# Substitutions in a minibinder against a Phytophthora parasitica RxLR effector

The target is an RxLR effector protein from Phytophthora parasitica.

Target sequence: MRKRSYVRQKQQILQEFVTKAEEYRLNKWLTNGETTYDVWTKLKLEDIPIDELNQFPAFKTYVKYAQQFDDDAYRNWRAYDHPQMVGNSEKEMSVKLWLWAEHKRPDEYVRMALGLER

Starting binder: MSEKFEIFLSRVERYLSLPQAVGYLEAYAALSGDMSLEEIVRELEKEGRYKEARELKEEIKRKKEKR

Modelled complex:
């Protein structure tokens, strides 16, 4: 019983470390100006079938980054420069369209992000 | 019925001009956690989108037979 309690506490400490390391990695990507496609590529997600993505921790990392990236871009989107979509991945596009629908981003914002403005 | 699904599907159709909407519907089911492929088929049928519903049913069948 005590050995199992000790193992659980060790697992909690390790999980907290992994979580903080992930947060540092995400913040570094954001401050370095990595696009969501840059991160999609770094995490090697393109070759994973869409119905298997949720099985991969790397995809969970991508979704967190894409959300942070989108929150940052949306904060001042009316004073935006240009869309930052650089890749041609239909798979990543479907993830971003899902994310924008989840957060109910305005159509005008989504058009700007896709480079479809006027 | 789902507002998020309607937003997603409308944008696929308007902005991407895709003949392959089935692939995006599969993505939505895989990502949303709230709608299975079968539930998406039912929503399409409720909206009168019978061609899309039939294509999605055929893709579900192909995946089941492959496994």
């Amino acid at each position: 019983m005590r050995k199992r309690s000790y193992v659980r506490q060790k697992q909690q400490i390790l999980q907290e470390f992994v979580t903080k390391a992930e947060e540092y990695r995400l913040n570094k990507w954001l401050t370095n100006g990595e696009t969501t496609y840059d991160v999609w590529t770094k995490l090697k997600l393109e070759d994973i079938p869409i119905d298997e993505l949720n099985q991969f921790p790397a995809f969970k990392t991508y979704v967190k980054y894409a959300q942070q990236f989108d929150d940052d871009a949306y904060r001042n989107w009316r004073a935006y420069d240009h869309p930052q979509m650089v890749g041609n991945s239909e798979k990543e596009m479907s993830v971003k369209l899902w994310l924008w629908a989840e957060h109910k981003r305005p159509d005008e914002y989504v058009r700007m992000a896709l480079g479809l403005e006027r | 019925m789902s507002e998020k699904f309607e937003i997603f599907l409308s944008r696929v159709e308007r902005y991407l001009s895709l003949p392959q909407a089935v692939g995006y519907l599969e993505a939505y089911a895989a990502l949303s956690g709230d709608m299975s492929l079968e539930e998406i088929v039912r929503e399409l049928e409720k909206e009168g989108r019978y061609k899309e519903a039939r294509e999605l049913k055929e893709e579900i069948k192909r995946k089941k037979e492959k496994r």

Every structure and binding effect described here is predicted by computation, not measured.

## 1. Y24F

Y24, on binder helix 2, rests against target M93, S94 and L97. With phenylalanine there, predicted binding is about the same, and the starting design stays. F24 keeps these contacts and also touches target E90, suggesting that the ring does the packing without needing its hydroxyl.

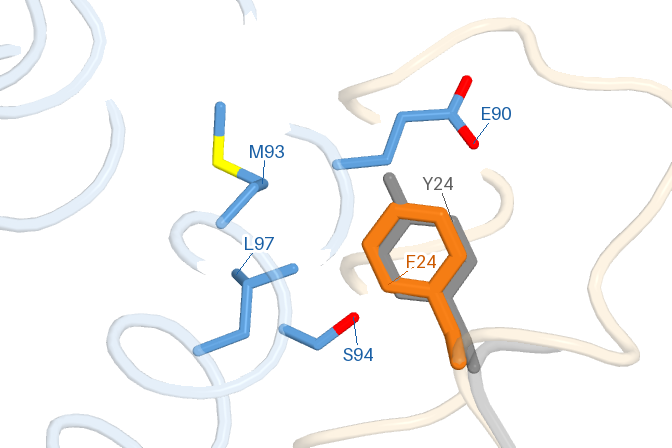
Y24F, with the old side chain in gray, the new one in orange, and target E90, M93, S94 and L97 in blue. Only one of the repeated predictions is pictured each time, with dashes for its possible hydrogen bonds; only those that persist from model to model count as bonds in the text.

## 2. R14L

R14, on binder helix 1, forms a salt bridge with target D107. The modelled interface deteriorates in the leucine mutant. L14 finds no lasting partner, and binder Y15 loses contact with target V110. The likely cost is the charge pair, which a hydrocarbon side chain cannot replace.

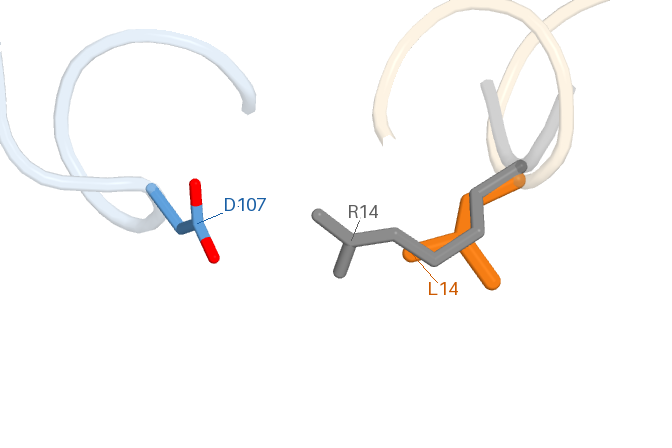
R14L beside target D107.

## 3. Y15N

Y15, on binder helix 1, lies against target V110, R111, L114 and L116 and hydrogen-bonds to R111. Asparagine makes predicted binding far weaker. N15 touches only R111, and is probably too short and polar to cover this largely hydrophobic patch.

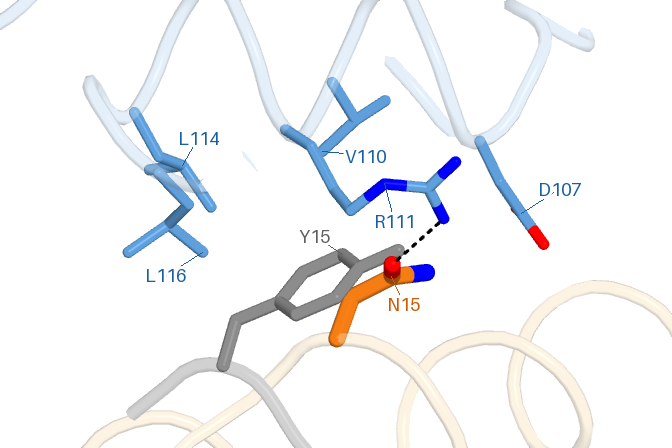
Y15N with target V110, R111, L114 and L116.

## 4. Y15A

Alanine replaces the same binder tyrosine, whose ring spans target V110, R111, L114 and L116. The modelled interface deteriorates sharply. The mutant cannot be placed reliably on the target, so its contacts are unknown, but the result fits a need for a large side chain here.

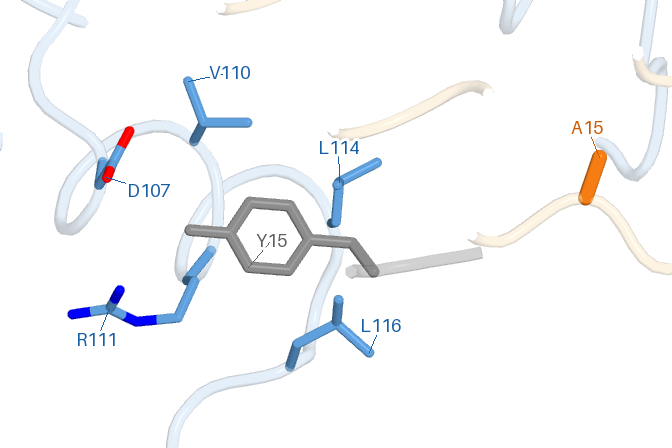
Y15A laid onto the earlier design's pose, near target V110, R111, L114 and L116.

## 5. F8L

F8, on binder helix 1, contacts target L97 and W98. Leucine leaves predicted binding essentially unchanged and is not kept. L8 has no steady contact, and the interface rearranges: gains include binder L16 against target L97 and a hydrogen bond from the binder G23 backbone to target S94, while losses include binder A27 against target I50. These shifts may roughly cancel.

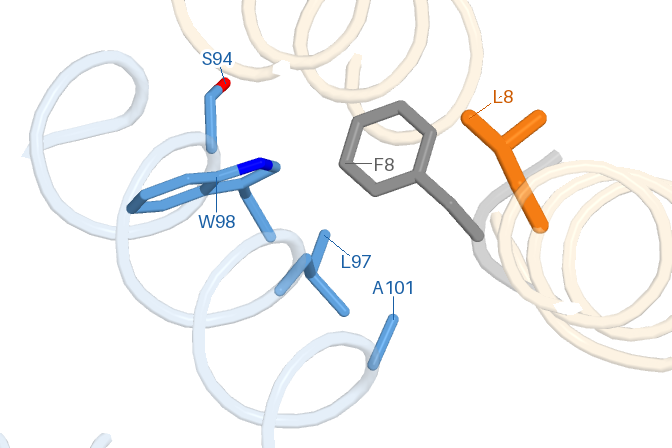
F8L with target S94, L97, W98 and A101.

## 6. F8E

This substitution puts a carboxylate where the binder's F8 ring meets target L97 and W98. Predicted binding is weaker. E8 touches target A101 but sits near the like-charged E102, and the salt bridge from binder E3 to target K104 disappears. Since leucine is tolerated, the charge is a likelier culprit than the missing ring.

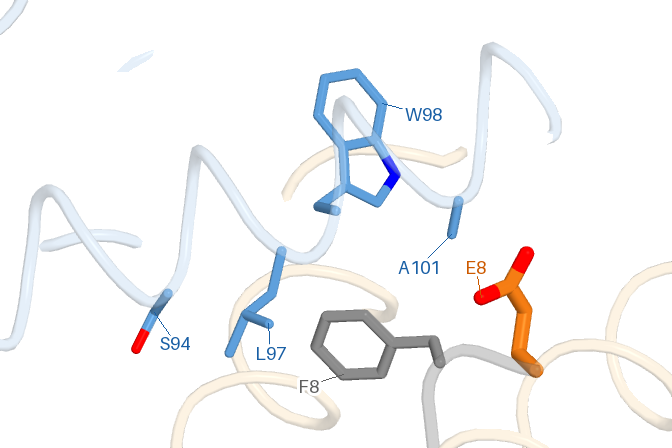
F8E with target S94, L97, W98 and A101.

## 7. R11A

R11, on binder helix 1, pairs with target D107, hydrogen-bonds to the backbone of R105 and leans on V110. Cutting it to alanine leaves predicted binding much weaker. A11 only grazes target L97, V110 and L114, and new contacts elsewhere do not compensate. Arginine appears to suit this site by supplying reach, charge and hydrogen-bond donors at once.

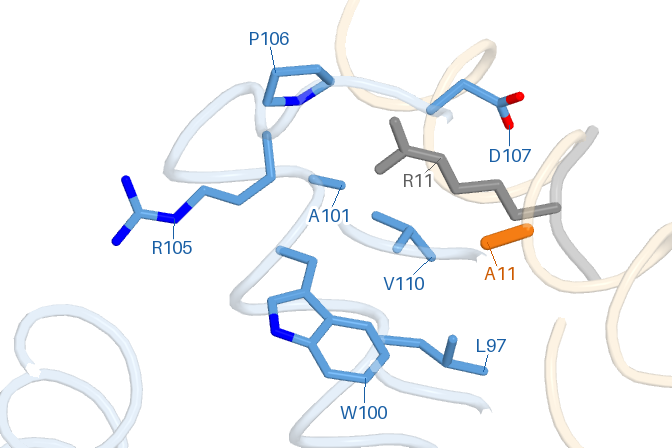
R11A among target L97, R105, D107 and V110.

## 8. K4A

K4, early in binder helix 1, lies along target E102 and K104 and forms a salt bridge with E102. With alanine, the modelled interface deteriorates. A4 still touches E102, which points to the lost charge pair as a cause, although binder Y15 also loses its contact with target V110 and its hydrogen bond to R111.

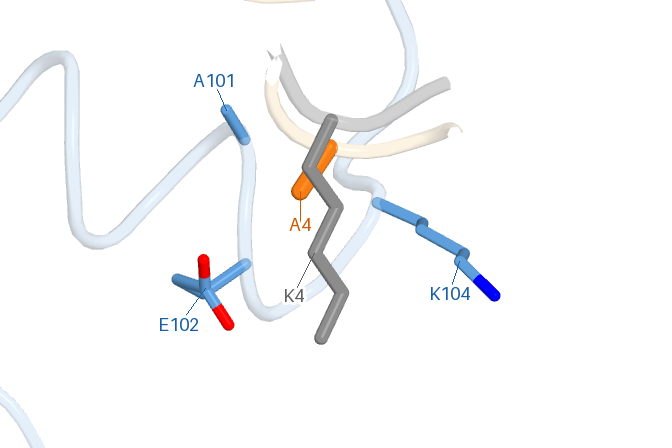
K4A beside target A101, E102 and K104.

## 9. L31K

L31, on binder helix 2, nestles among target F59, V95 and W98. Predicted binding is far weaker for the lysine mutant. No trustworthy bound arrangement emerges; a plausible reason is the cost of burying a charge among hydrophobic side chains.

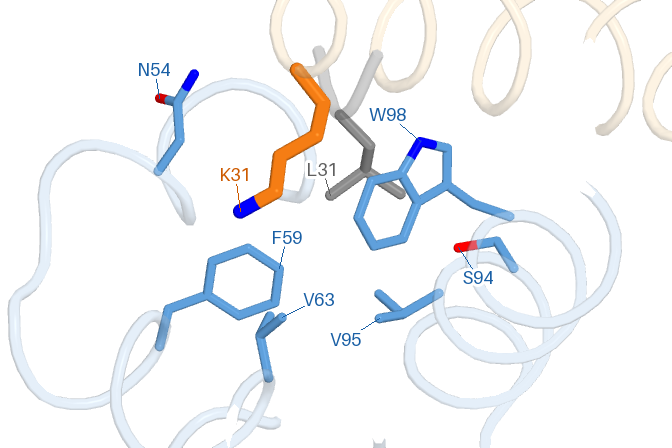
L31K with target F59, V95 and W98.

## 10. G23R

G23, on binder helix 2, has no side chain and no steady contact with the target. With arginine, predicted binding is stronger, and this mutant becomes the best design so far. R23 lies against target E90 and forms a salt bridge with it, probably helping by adding a charge pair at an unused position. Arginine also generally favors a helix more than glycine does.

Elsewhere, binder E3 and I7 gain packing against target K104, and binder F8 against target A101. Binder Y15 gives up its contact with target V110 and its hydrogen bond to R111, so neither seems essential.

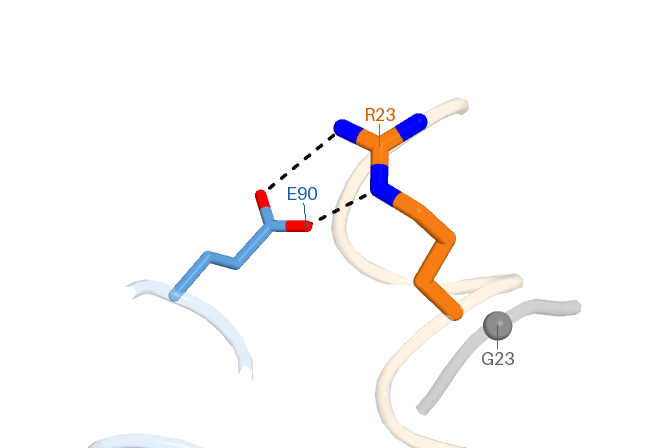
G23R beside target E90.

## 11. Y24F

With G23R carried forward, binder Y24 touches target E90, M93, S94 and L97. The modelled interface improves on changing it to phenylalanine, making G23R+Y24F the best design so far. F24 has the same partners, while binder R23 keeps its salt bridge to target E90 but no longer packs against it.

The contacts do not explain the gain, though the hydroxyl may be unwelcome beside the new charge pair. The same substitution is neutral in mutant 1, so its value appears to depend on its neighbor.

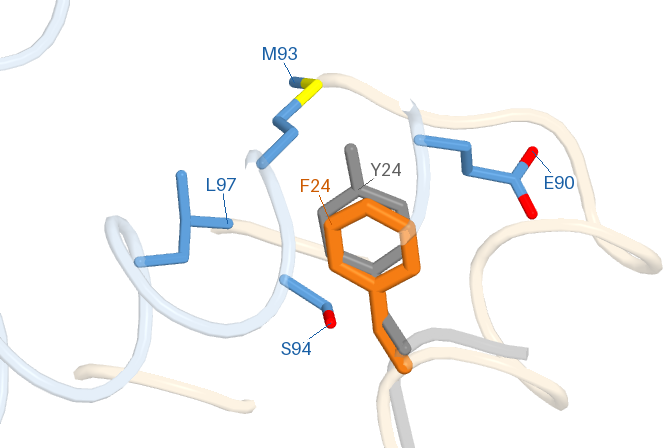
Y24F with target E90, M93, S94 and L97.

## 12. K63Q

K63, on binder helix 4, pairs with target D51 in the starting design but has no stable partner in the best design so far. Predicted binding holds level with glutamine, which is not adopted. Q63 likewise makes no lasting contact, so the position seems to contribute little at this stage.

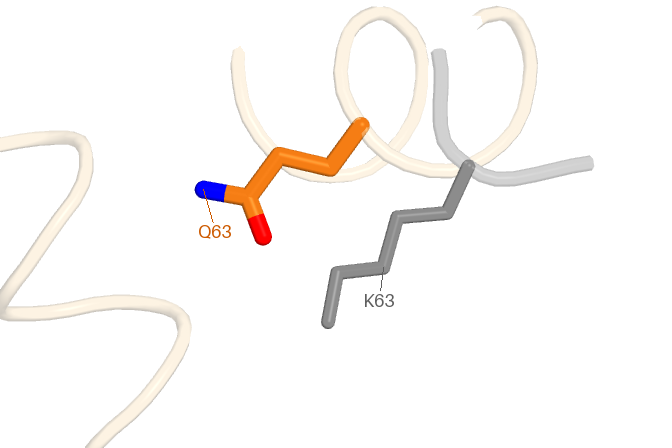
K63Q, with the old binder laid onto the new pose and no target residue close enough to draw.

## 13. Y28F

Y28, on binder helix 2, sits against target W98. Removing its hydroxyl makes no clear difference to the modelled interface, and tyrosine stays. F28 meets W98 too, which suggests that the aromatic ring provides the contact.

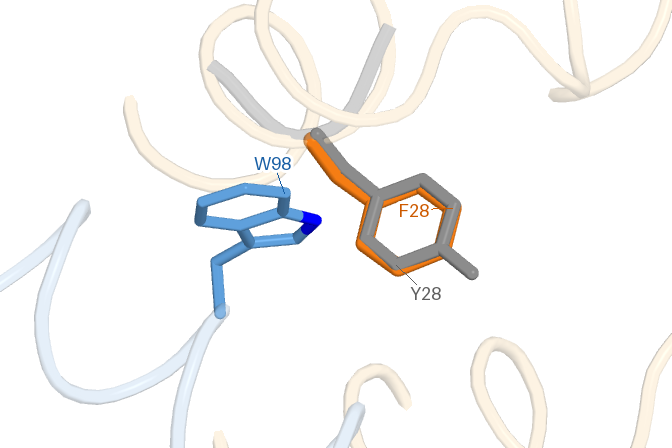
Y28F beside target W98.

## 14. A27Q

A27, on binder helix 2, presents its methyl group to target I50. The glutamine mutant has weaker predicted binding. Q27 keeps I50 and adds packing and a hydrogen bond with target S94, so the contacts alone do not account for the loss. Crowding, or stripping water from the amide, may cost more than the new bond returns.

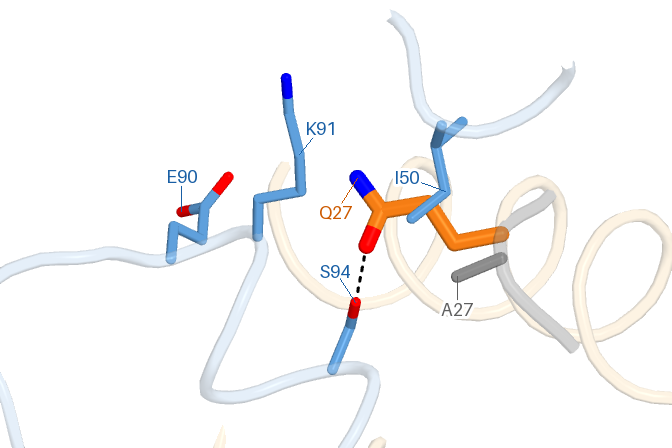
A27Q with target I50, E90, K91 and S94.

## 15. L31W

Tryptophan replaces binder L31 in its niche among target F59, V95 and W98. The modelled interface deteriorates severely. As with lysine, the binder has no dependable placement. The indole is probably too bulky, implying that this site selects for size as well as hydrophobicity.

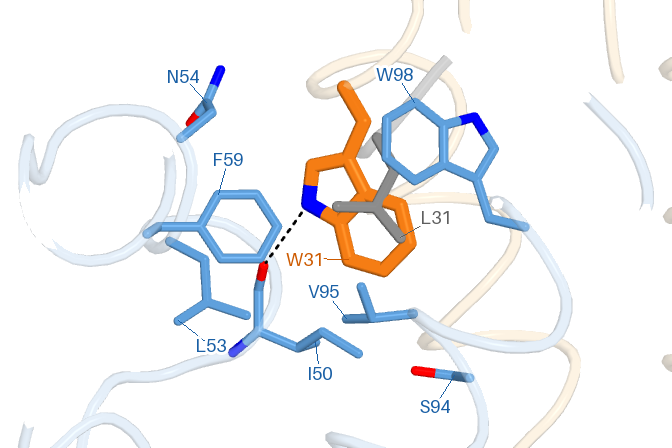
L31W among target I50, N54, F59, V95 and W98.

## 16. Y15Q

In the best design so far, binder Y15 covers target R111, L114 and L116. Predicted binding weakens with glutamine. Q15 retains only L116. Like asparagine and alanine, it presumably lacks the broad nonpolar face that this patch needs.

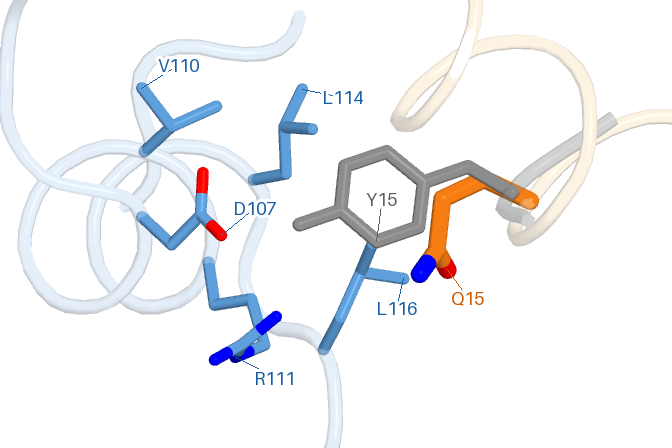
Y15Q with target V110, R111, L114 and L116.

## The final design and what the target wants

The best design overall is G23R+Y24F, with a confidently modelled interface and far stronger predicted binding than the starting design.

Final binder: MSEKFEIFLSRVERYLSLPQAVRFLEAYAALSGDMSLEEIVRELEKEGRYKEARELKEEIKRKKEKR

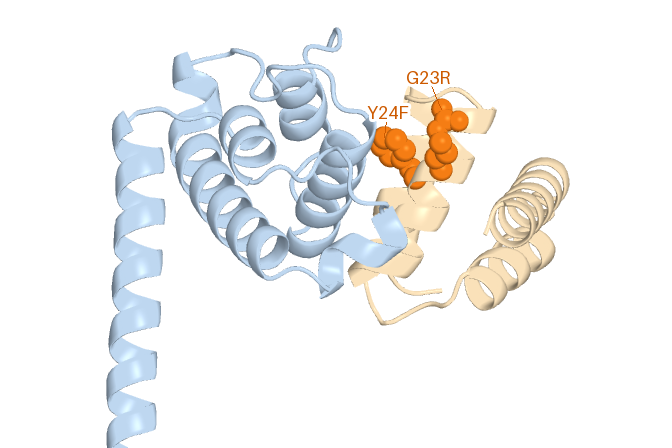
The whole final complex, with the target in pale blue, the binder in pale orange and the G23R and Y24F side chains as orange spheres.

The predictions favor a binder anchored by R11 and Y15 on helix 1 and L31 on helix 2. Position 11 calls for a long, positive side chain that reaches target D107 and the R105 backbone. Position 15 does best with its aromatic ring over target R111, L114 and L116, although no other large hydrophobic residue is tested. Position 31 suits a medium-sized hydrophobic side chain against target F59, V95 and W98.

Around these anchors, the predictions favor positive charges facing the target's acidic residues: binder K4, R14 and R23 pair with target E102, D107 and E90, respectively. Nonpolar packing fills the space between. Binder position 8 accepts phenylalanine or leucine, position 28 accepts tyrosine or phenylalanine, and position 24 prefers phenylalanine once R23 is present.

The predictions argue against removing the positive charges at binder positions 4, 11 and 14, placing an acid at 8, trading the ring at 15 for a small or amide side chain, or putting charge or extra bulk at 31. At position 27 they favor compact alanine over glutamine, despite the extra hydrogen bond that glutamine makes.